The target is a bacterial KaiB domain-containing protein.

Target sequence: MFQLRLYVAGQTQRSRDAMRDLSALLEATMAGRYSLVIVDVLKEPEQAREYDVFATPTLVKSNPPPVRKVVGNFRDPERVLAGLGMRP

Starting nanobody, numbered sequentially along the chain: QVQLVESGGGLVQAEGSLRLSCLVSGDDITNALMGWYRQAPGKQREFVARIIGDDYIDYADSVRGRFTISKDNSKKTLYLQMGSLQPEDTAVYYCRLIGRGNYWGQGTQVTVSS

In silico complex, binder last:
Amino acid sequence: MFQLRLYVAGQTQRSRDAMRDLSALLEATMAGRYSLVIVDVLKEPEQAREYDVFATPTLVKSNPPPVRKVVGNFRDPERVLAGLGMRP
Amino acid sequence: QVQLVESGGGLVQAEGSLRLSCLVSGDDITNALMGWYRQAPGKQREFVARIIGDDYIDYADSVRGRFTISKDNSKKTLYLQMGSLQPEDTAVYYCRLIGRGNYWGQGTQVTVSS
């Protein structure tokens, strides 16, 4: 079970694009094997500190270890999976 | 604390229609990532549809053109309108909300008879 956190800043098109691209990738590659939460850093800024998140959108894999982060966008599935330390 | 309660399932004849509802308490759904999933006995749960905020909608290929996801933000309710139902659509249907947590409803049974 992969534990994932998506950090976004507010209710913007960039945040919605990130959610769209990420959710499509997760269902295509790890359906039934992930838990995802969405953290809006404008509403809960202290949660960004926990994983040193300084930019949005950022995807954090908090489990299994090691913690991995992917910053920017999620339009390229292979880039995202590689950034999480996962093999295609 | 967030709760999702599905309703609207039942027995329907092939080619029939049903509308499922998922009432959410304890969170705002306006900008949430929500979806419907289903699980037939002895099979893996599979994705059916998702909606992100008010404008991004996607469907599994097996239901595209027959099912419609929608929501009413003020009623905190997610919907799945299911048309042209076939026996292979028989499953327990689950509502999911991904926001500050990853939440599932209890499920509602849909049975399509031939």

All structures and effects described here are computed predictions, and none has been confirmed by experiment.

## Mutant 1

Problem: The starting nanobody is the first template, meaning the best design so far. What does I98→Q in its CDR3 do?

Solution: I98→Q is expected to hurt badly. Isoleucine rests against the target's L36 and I38, whereas the mutant cannot be placed reliably. This hydrophobic patch probably suits a polar amide poorly.

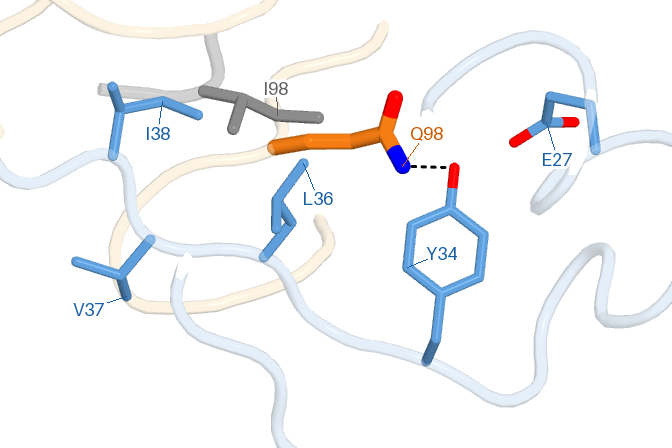
I98→Q is shown near target L36 and I38, with the old side chain gray, the new one orange and target residues blue. Throughout, dashed lines are the polar contacts of just the one model drawn; the description keeps to bonds found in a majority of the models.

## Mutant 2

Problem: How does D55→Y in CDR2 fare?

Solution: D55→Y is predicted to be neutral, so the template stays. Aspartate forms a salt bridge with target R16. In a different pose, tyrosine meets target G10, Q11 and M19 and hydrogen-bonds to D40, perhaps an even trade.

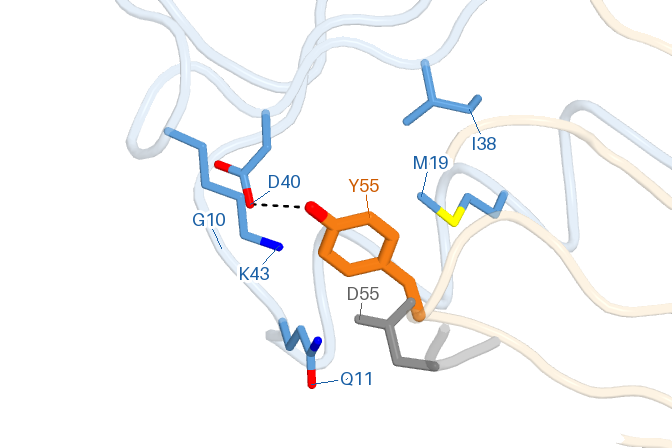
D55→Y is shown near target G10, Q11, M19 and D40, with the old binder laid onto the new pose.

## Mutant 3

Problem: What follows from R100→L in CDR3?

Solution: Computed binding goes down sharply with R100→L. Arginine pairs with target E44, which leucine cannot do, and no dependable pose emerges. That charge pair may help anchor the loop.

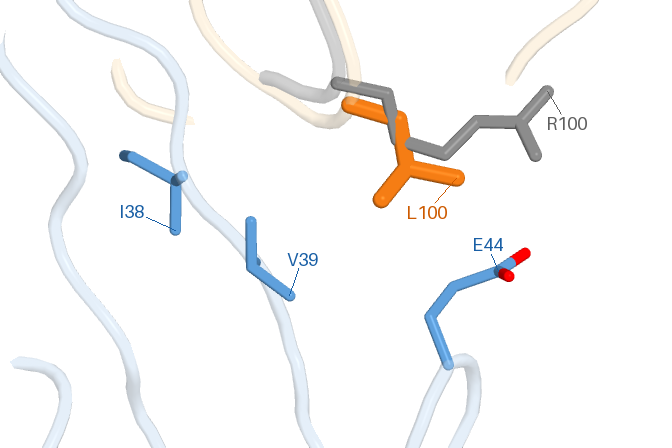
R100→L appears beside target I38, V39 and E44.

## Mutant 4

Problem: What does Y56→D in CDR2 do?

Solution: Y56→D is predicted to be beneficial, and this mutant becomes the template. Tyrosine hydrogen-bonds to target Q13 and D17 and lies against R16 and R20. Aspartate instead forms a salt bridge with target R20. The charge match apparently outweighs the lost contacts, which include binder N31's hydrogen bond to target Q11.

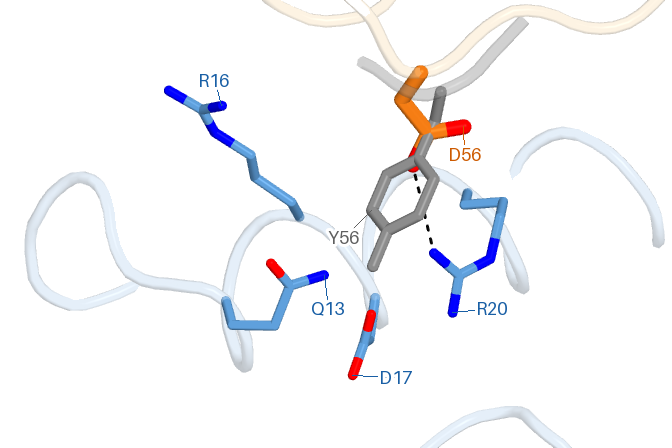
Y56→D is drawn with target Q13, R16, D17 and R20.

## Mutant 5

Problem: How does the swap I52→L in CDR2 compare with the template?

Solution: I52→L gives a poorer predicted binder. Leucine keeps isoleucine's contacts with target M19 and R20 and adds R16, while binder R50 gains a hydrogen bond to target S23. These gains do not explain the decline.

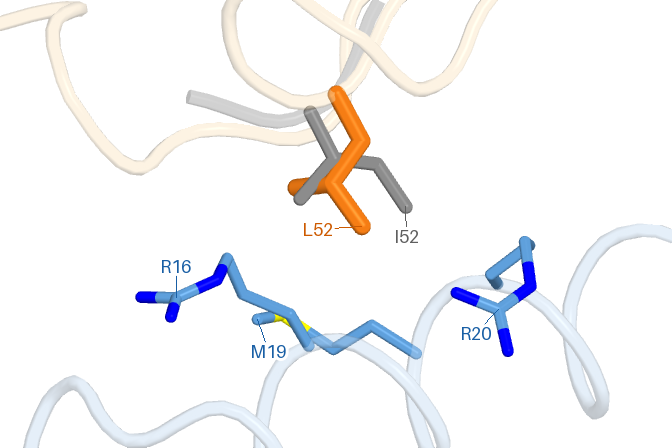
I52→L is shown against target R16, M19 and R20.

## Mutant 6

Problem: What happens with G101→V in CDR3?

Solution: G101→V is predicted to be strongly deleterious. Glycine only grazes target L36 and V37, and valine just V37. Nearby, binder R96 no longer rests on target Y34, and binder R100 nears the like-charged target R5. A branched side chain may distort the loop.

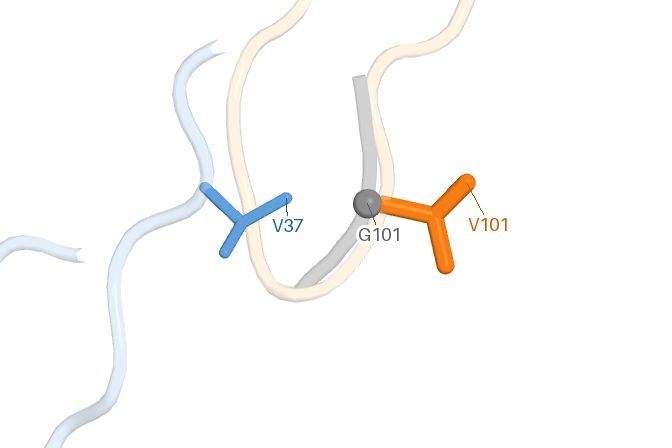
G101→V appears next to target V37.

## Mutant 7

Problem: What is the effect of L33→F in CDR1?

Solution: L33→F is expected to hurt. Leucine touches target I38, and phenylalanine reaches M19 and S23 as well. The ring may crowd the site, though the contacts alone reveal no cause.

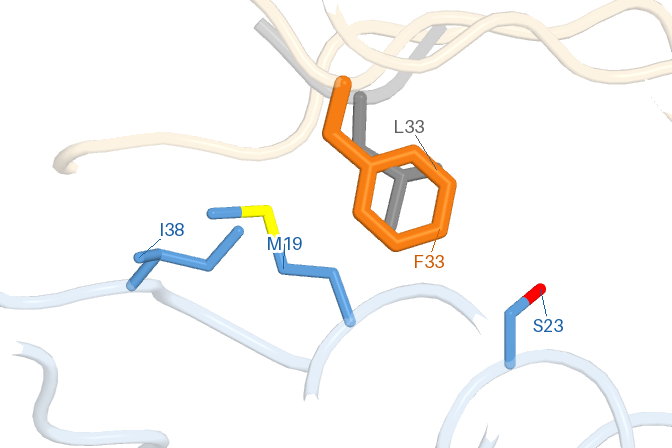
L33→F is drawn with target M19, S23 and I38.

## Mutant 8

Problem: How does R50→W in CDR2 fare?

Solution: R50→W makes a much poorer predicted binder. Arginine only brushes target R20 and S23, while tryptophan settles against R20. Binder D56 loses its packing there and nears the like-charged target D17, and binder Y37 loses its hydrogen bond to target E27. The bulky ring seems to displace its neighbours.

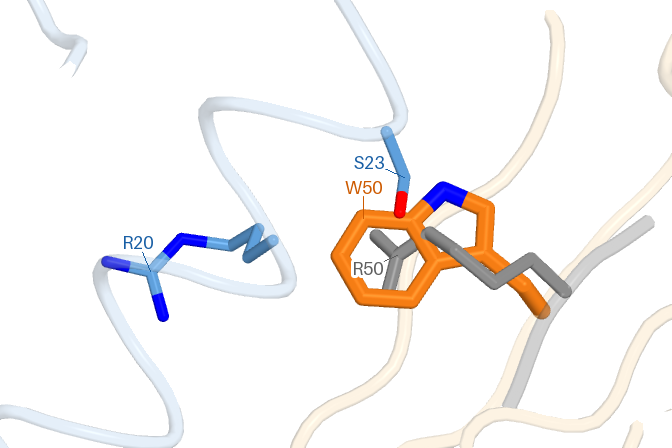
R50→W is shown beside target R20 and S23.

## Mutant 9

Problem: What does I98→Y in CDR3 do?

Solution: With I98→Y, computed binding goes down. Tyrosine keeps the contacts with target L36 and I38 and adds a hydrogen bond to Y34, so no lost contact accounts for this. Taken with the glutamine swap, it suggests that a compact, nonpolar side chain fits best.

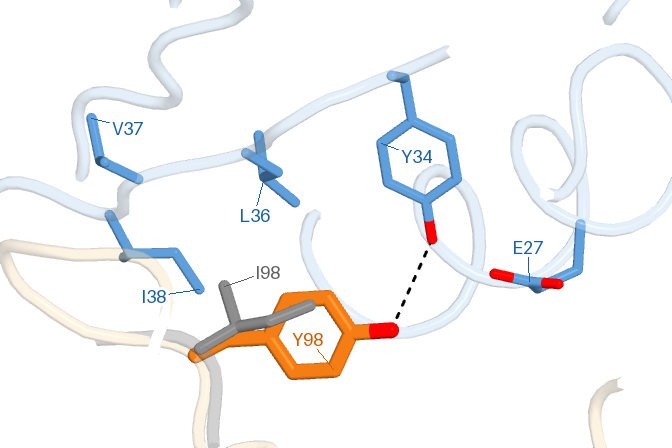
I98→Y appears among target Y34, L36 and I38.

## Mutant 10

Problem: What follows from D56→N in CDR2?

Solution: D56→N is predicted to be deleterious. The salt bridge to target R20 disappears, leaving only faint contact with R16 and R20. Asparagine is close to aspartate in size, which points to negative charge as the useful feature.

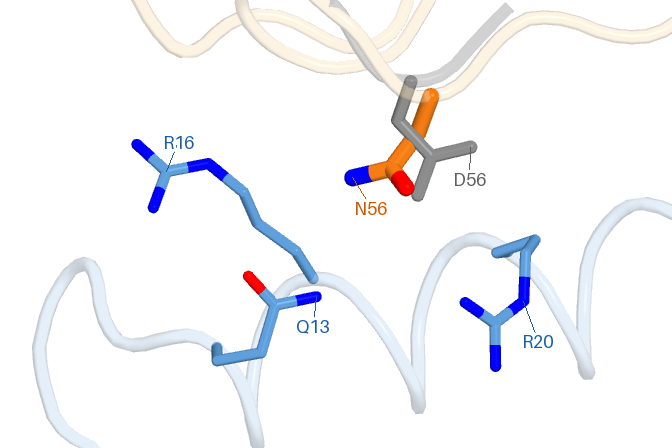
D56→N is drawn with target Q13, R16 and R20.

## Mutant 11

Problem: What happens with R96→S in CDR3?

Solution: R96→S is expected to hurt greatly. Arginine forms a salt bridge with target E27 and both leans on and hydrogen-bonds to Y34. Serine, short and uncharged, makes no lasting contact, which probably explains the loss.

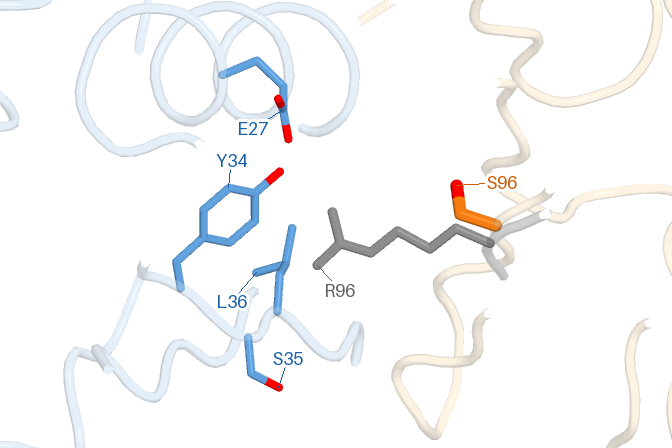
R96→S is shown near target E27 and Y34.

## Mutant 12

Problem: How does G99→K in CDR3 compare with the template?

Solution: The G99→K mutant is a poorer predicted binder. Both residues make the same backbone-to-backbone hydrogen bond with target I38, and the lysine side chain finds no partner. The contacts leave the drop unexplained.

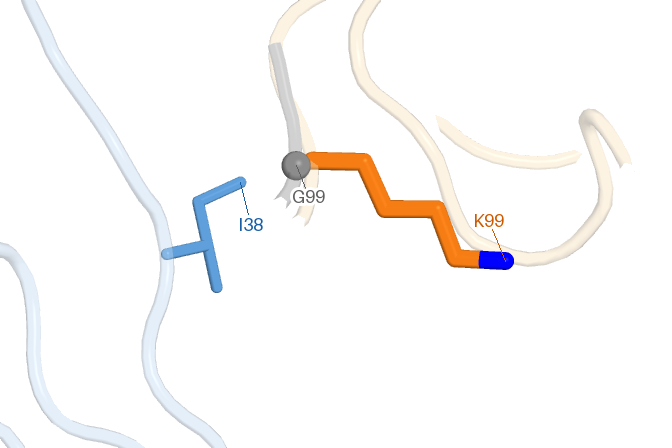
G99→K appears beside target I38.

## Mutant 13

Problem: What is the effect of R96→Q in CDR3?

Solution: R96→Q sends computed binding steeply down. Glutamine loses the salt bridge to target E27 and only skims Y34. As with serine, polarity seems no substitute for arginine's charge and reach.

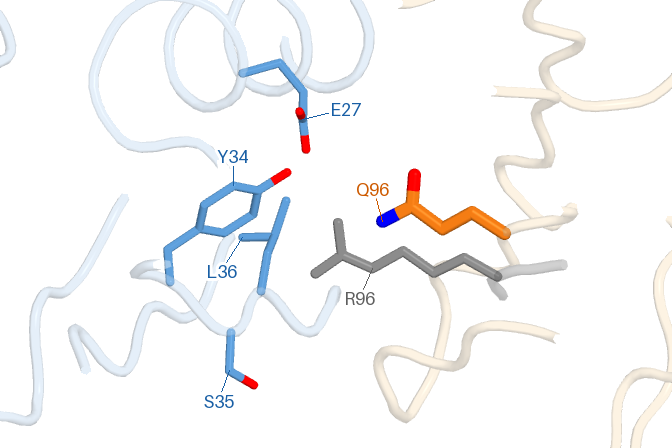
R96→Q is drawn with target E27 and Y34.

## Mutant 14

Problem: What does N102→I in CDR3 do?

Solution: N102→I is predicted to be highly deleterious. Asparagine sits against target S35, but with isoleucine the nanobody's placement becomes uncertain. A side chain unable to hydrogen-bond may be a poor match for this part of the strand.

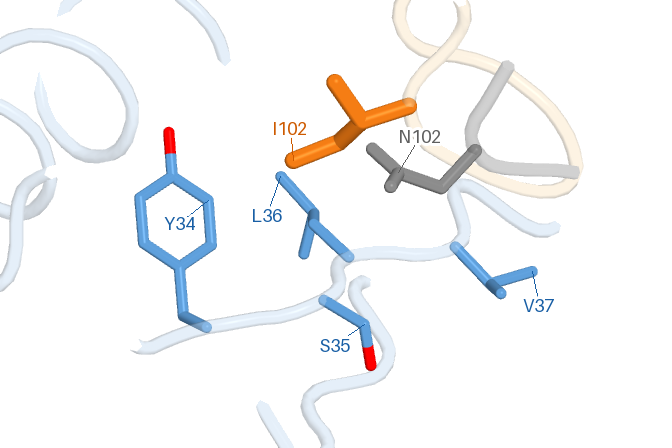
N102→I is shown along target Y34, S35, L36 and V37.

## Mutant 15

Problem: How does N102→D in CDR3 fare?

Solution: N102→D is expected to help greatly, and it joins Y56→D in the template. Aspartate keeps the contact with target S35 and adds a hydrogen bond to the backbone of L36. Asparagine makes such a bond in mutants 9 and 12 without a net gain, so the carboxylate may be a stronger or steadier acceptor.

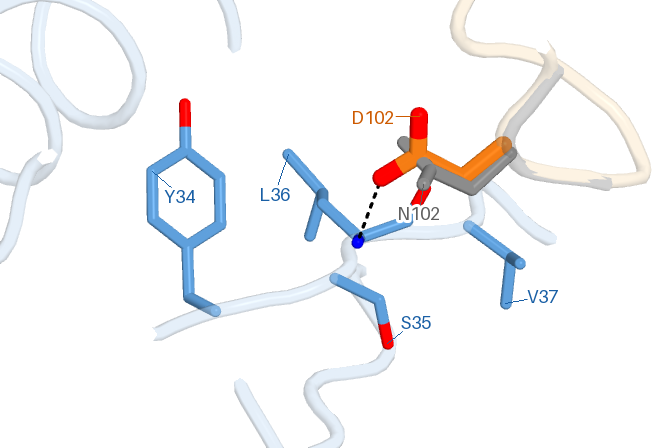
N102→D is shown along target Y34, S35, L36 and V37.

## Mutant 16

Problem: What follows from D102→Y in CDR3?

Solution: Computed binding goes down with D102→Y. Tyrosine lies against target S35 and L36, but its hydrogen bond goes to the backbone of Y34 instead of L36. Binder R96 also loses its packing with target Y34, suggesting that the ring intrudes.

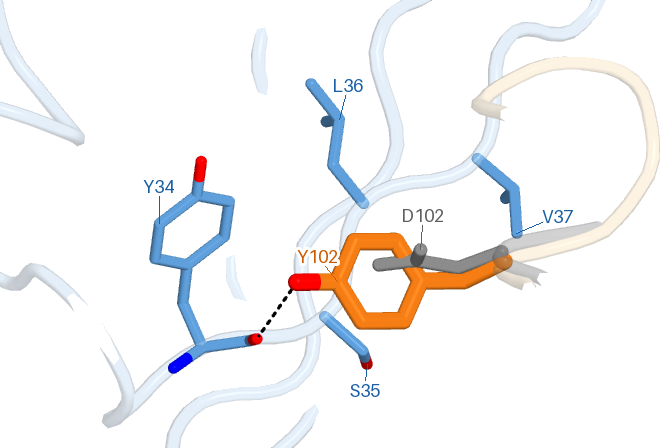
D102→Y appears with target Y34, S35, L36 and V37.

## Mutant 17

Problem: What happens with G99→T in CDR3?

Solution: G99→T is predicted to be neutral and is not carried forward. The backbone hydrogen bond to target I38 persists. Binder L33 and F47 gain contacts with target I38 and E27 respectively, perhaps offset by binder R100 approaching the positive target R5.

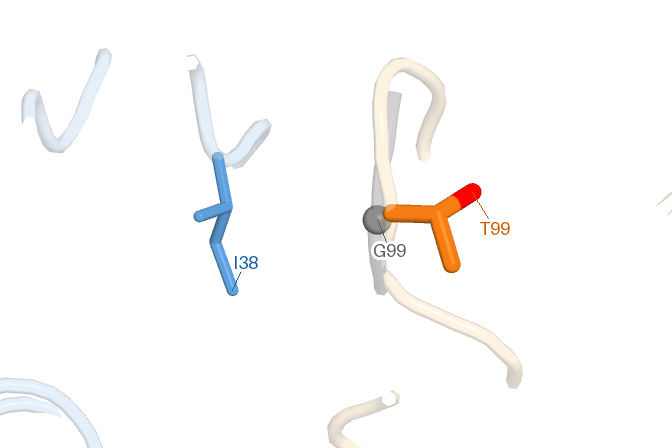
G99→T is drawn beside target I38.

## What this target wants

The best design overall is mutant 15, which carries Y56→D and N102→D. It is a far better predicted binder than the start, with a confidently modelled interface.

Final sequence: QVQLVESGGGLVQAEGSLRLSCLVSGDDITNALMGWYRQAPGKQREFVARIIGDDDIDYADSVRGRFTISKDNSKKTLYLQMGSLQPEDTAVYYCRLIGRGDYWGQGTQVTVSS

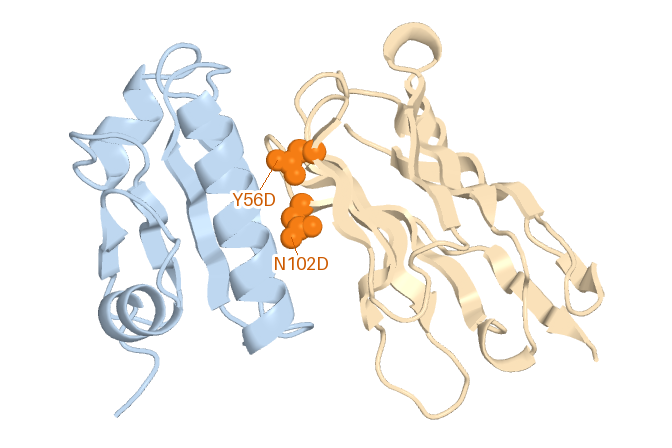
The whole final complex shows the target in pale blue and the binder in pale orange, with the side chains from Y56→D and N102→D as orange spheres.

The predictions favor a CDR3 that follows the target strand from Y34 to I38. Binder I98 supplies a compact hydrophobic side chain for target L36 and I38, and binder D102 offers a small, charged acceptor to the backbone of target L36. Binder position 99 bonds to target I38 through its backbone, with glycine or threonine serving about equally.

They also favor complementary charges around that strand: binder R96 with target E27, binder R100 with target E44, and binder D56 with target R20. On the target helix, binder I52 covers M19 and R20, while the framework's Y37, never swapped here, hydrogen-bonds to target E27.

In the binder, the predictions argue against removing those charges, putting large rings at 33, 50, 98 or 102, and introducing Q98, K99, V101 or I102. Even leucine at 52 is expected to hurt despite touching more of the target, so added contacts alone are a poor guide to computed binding.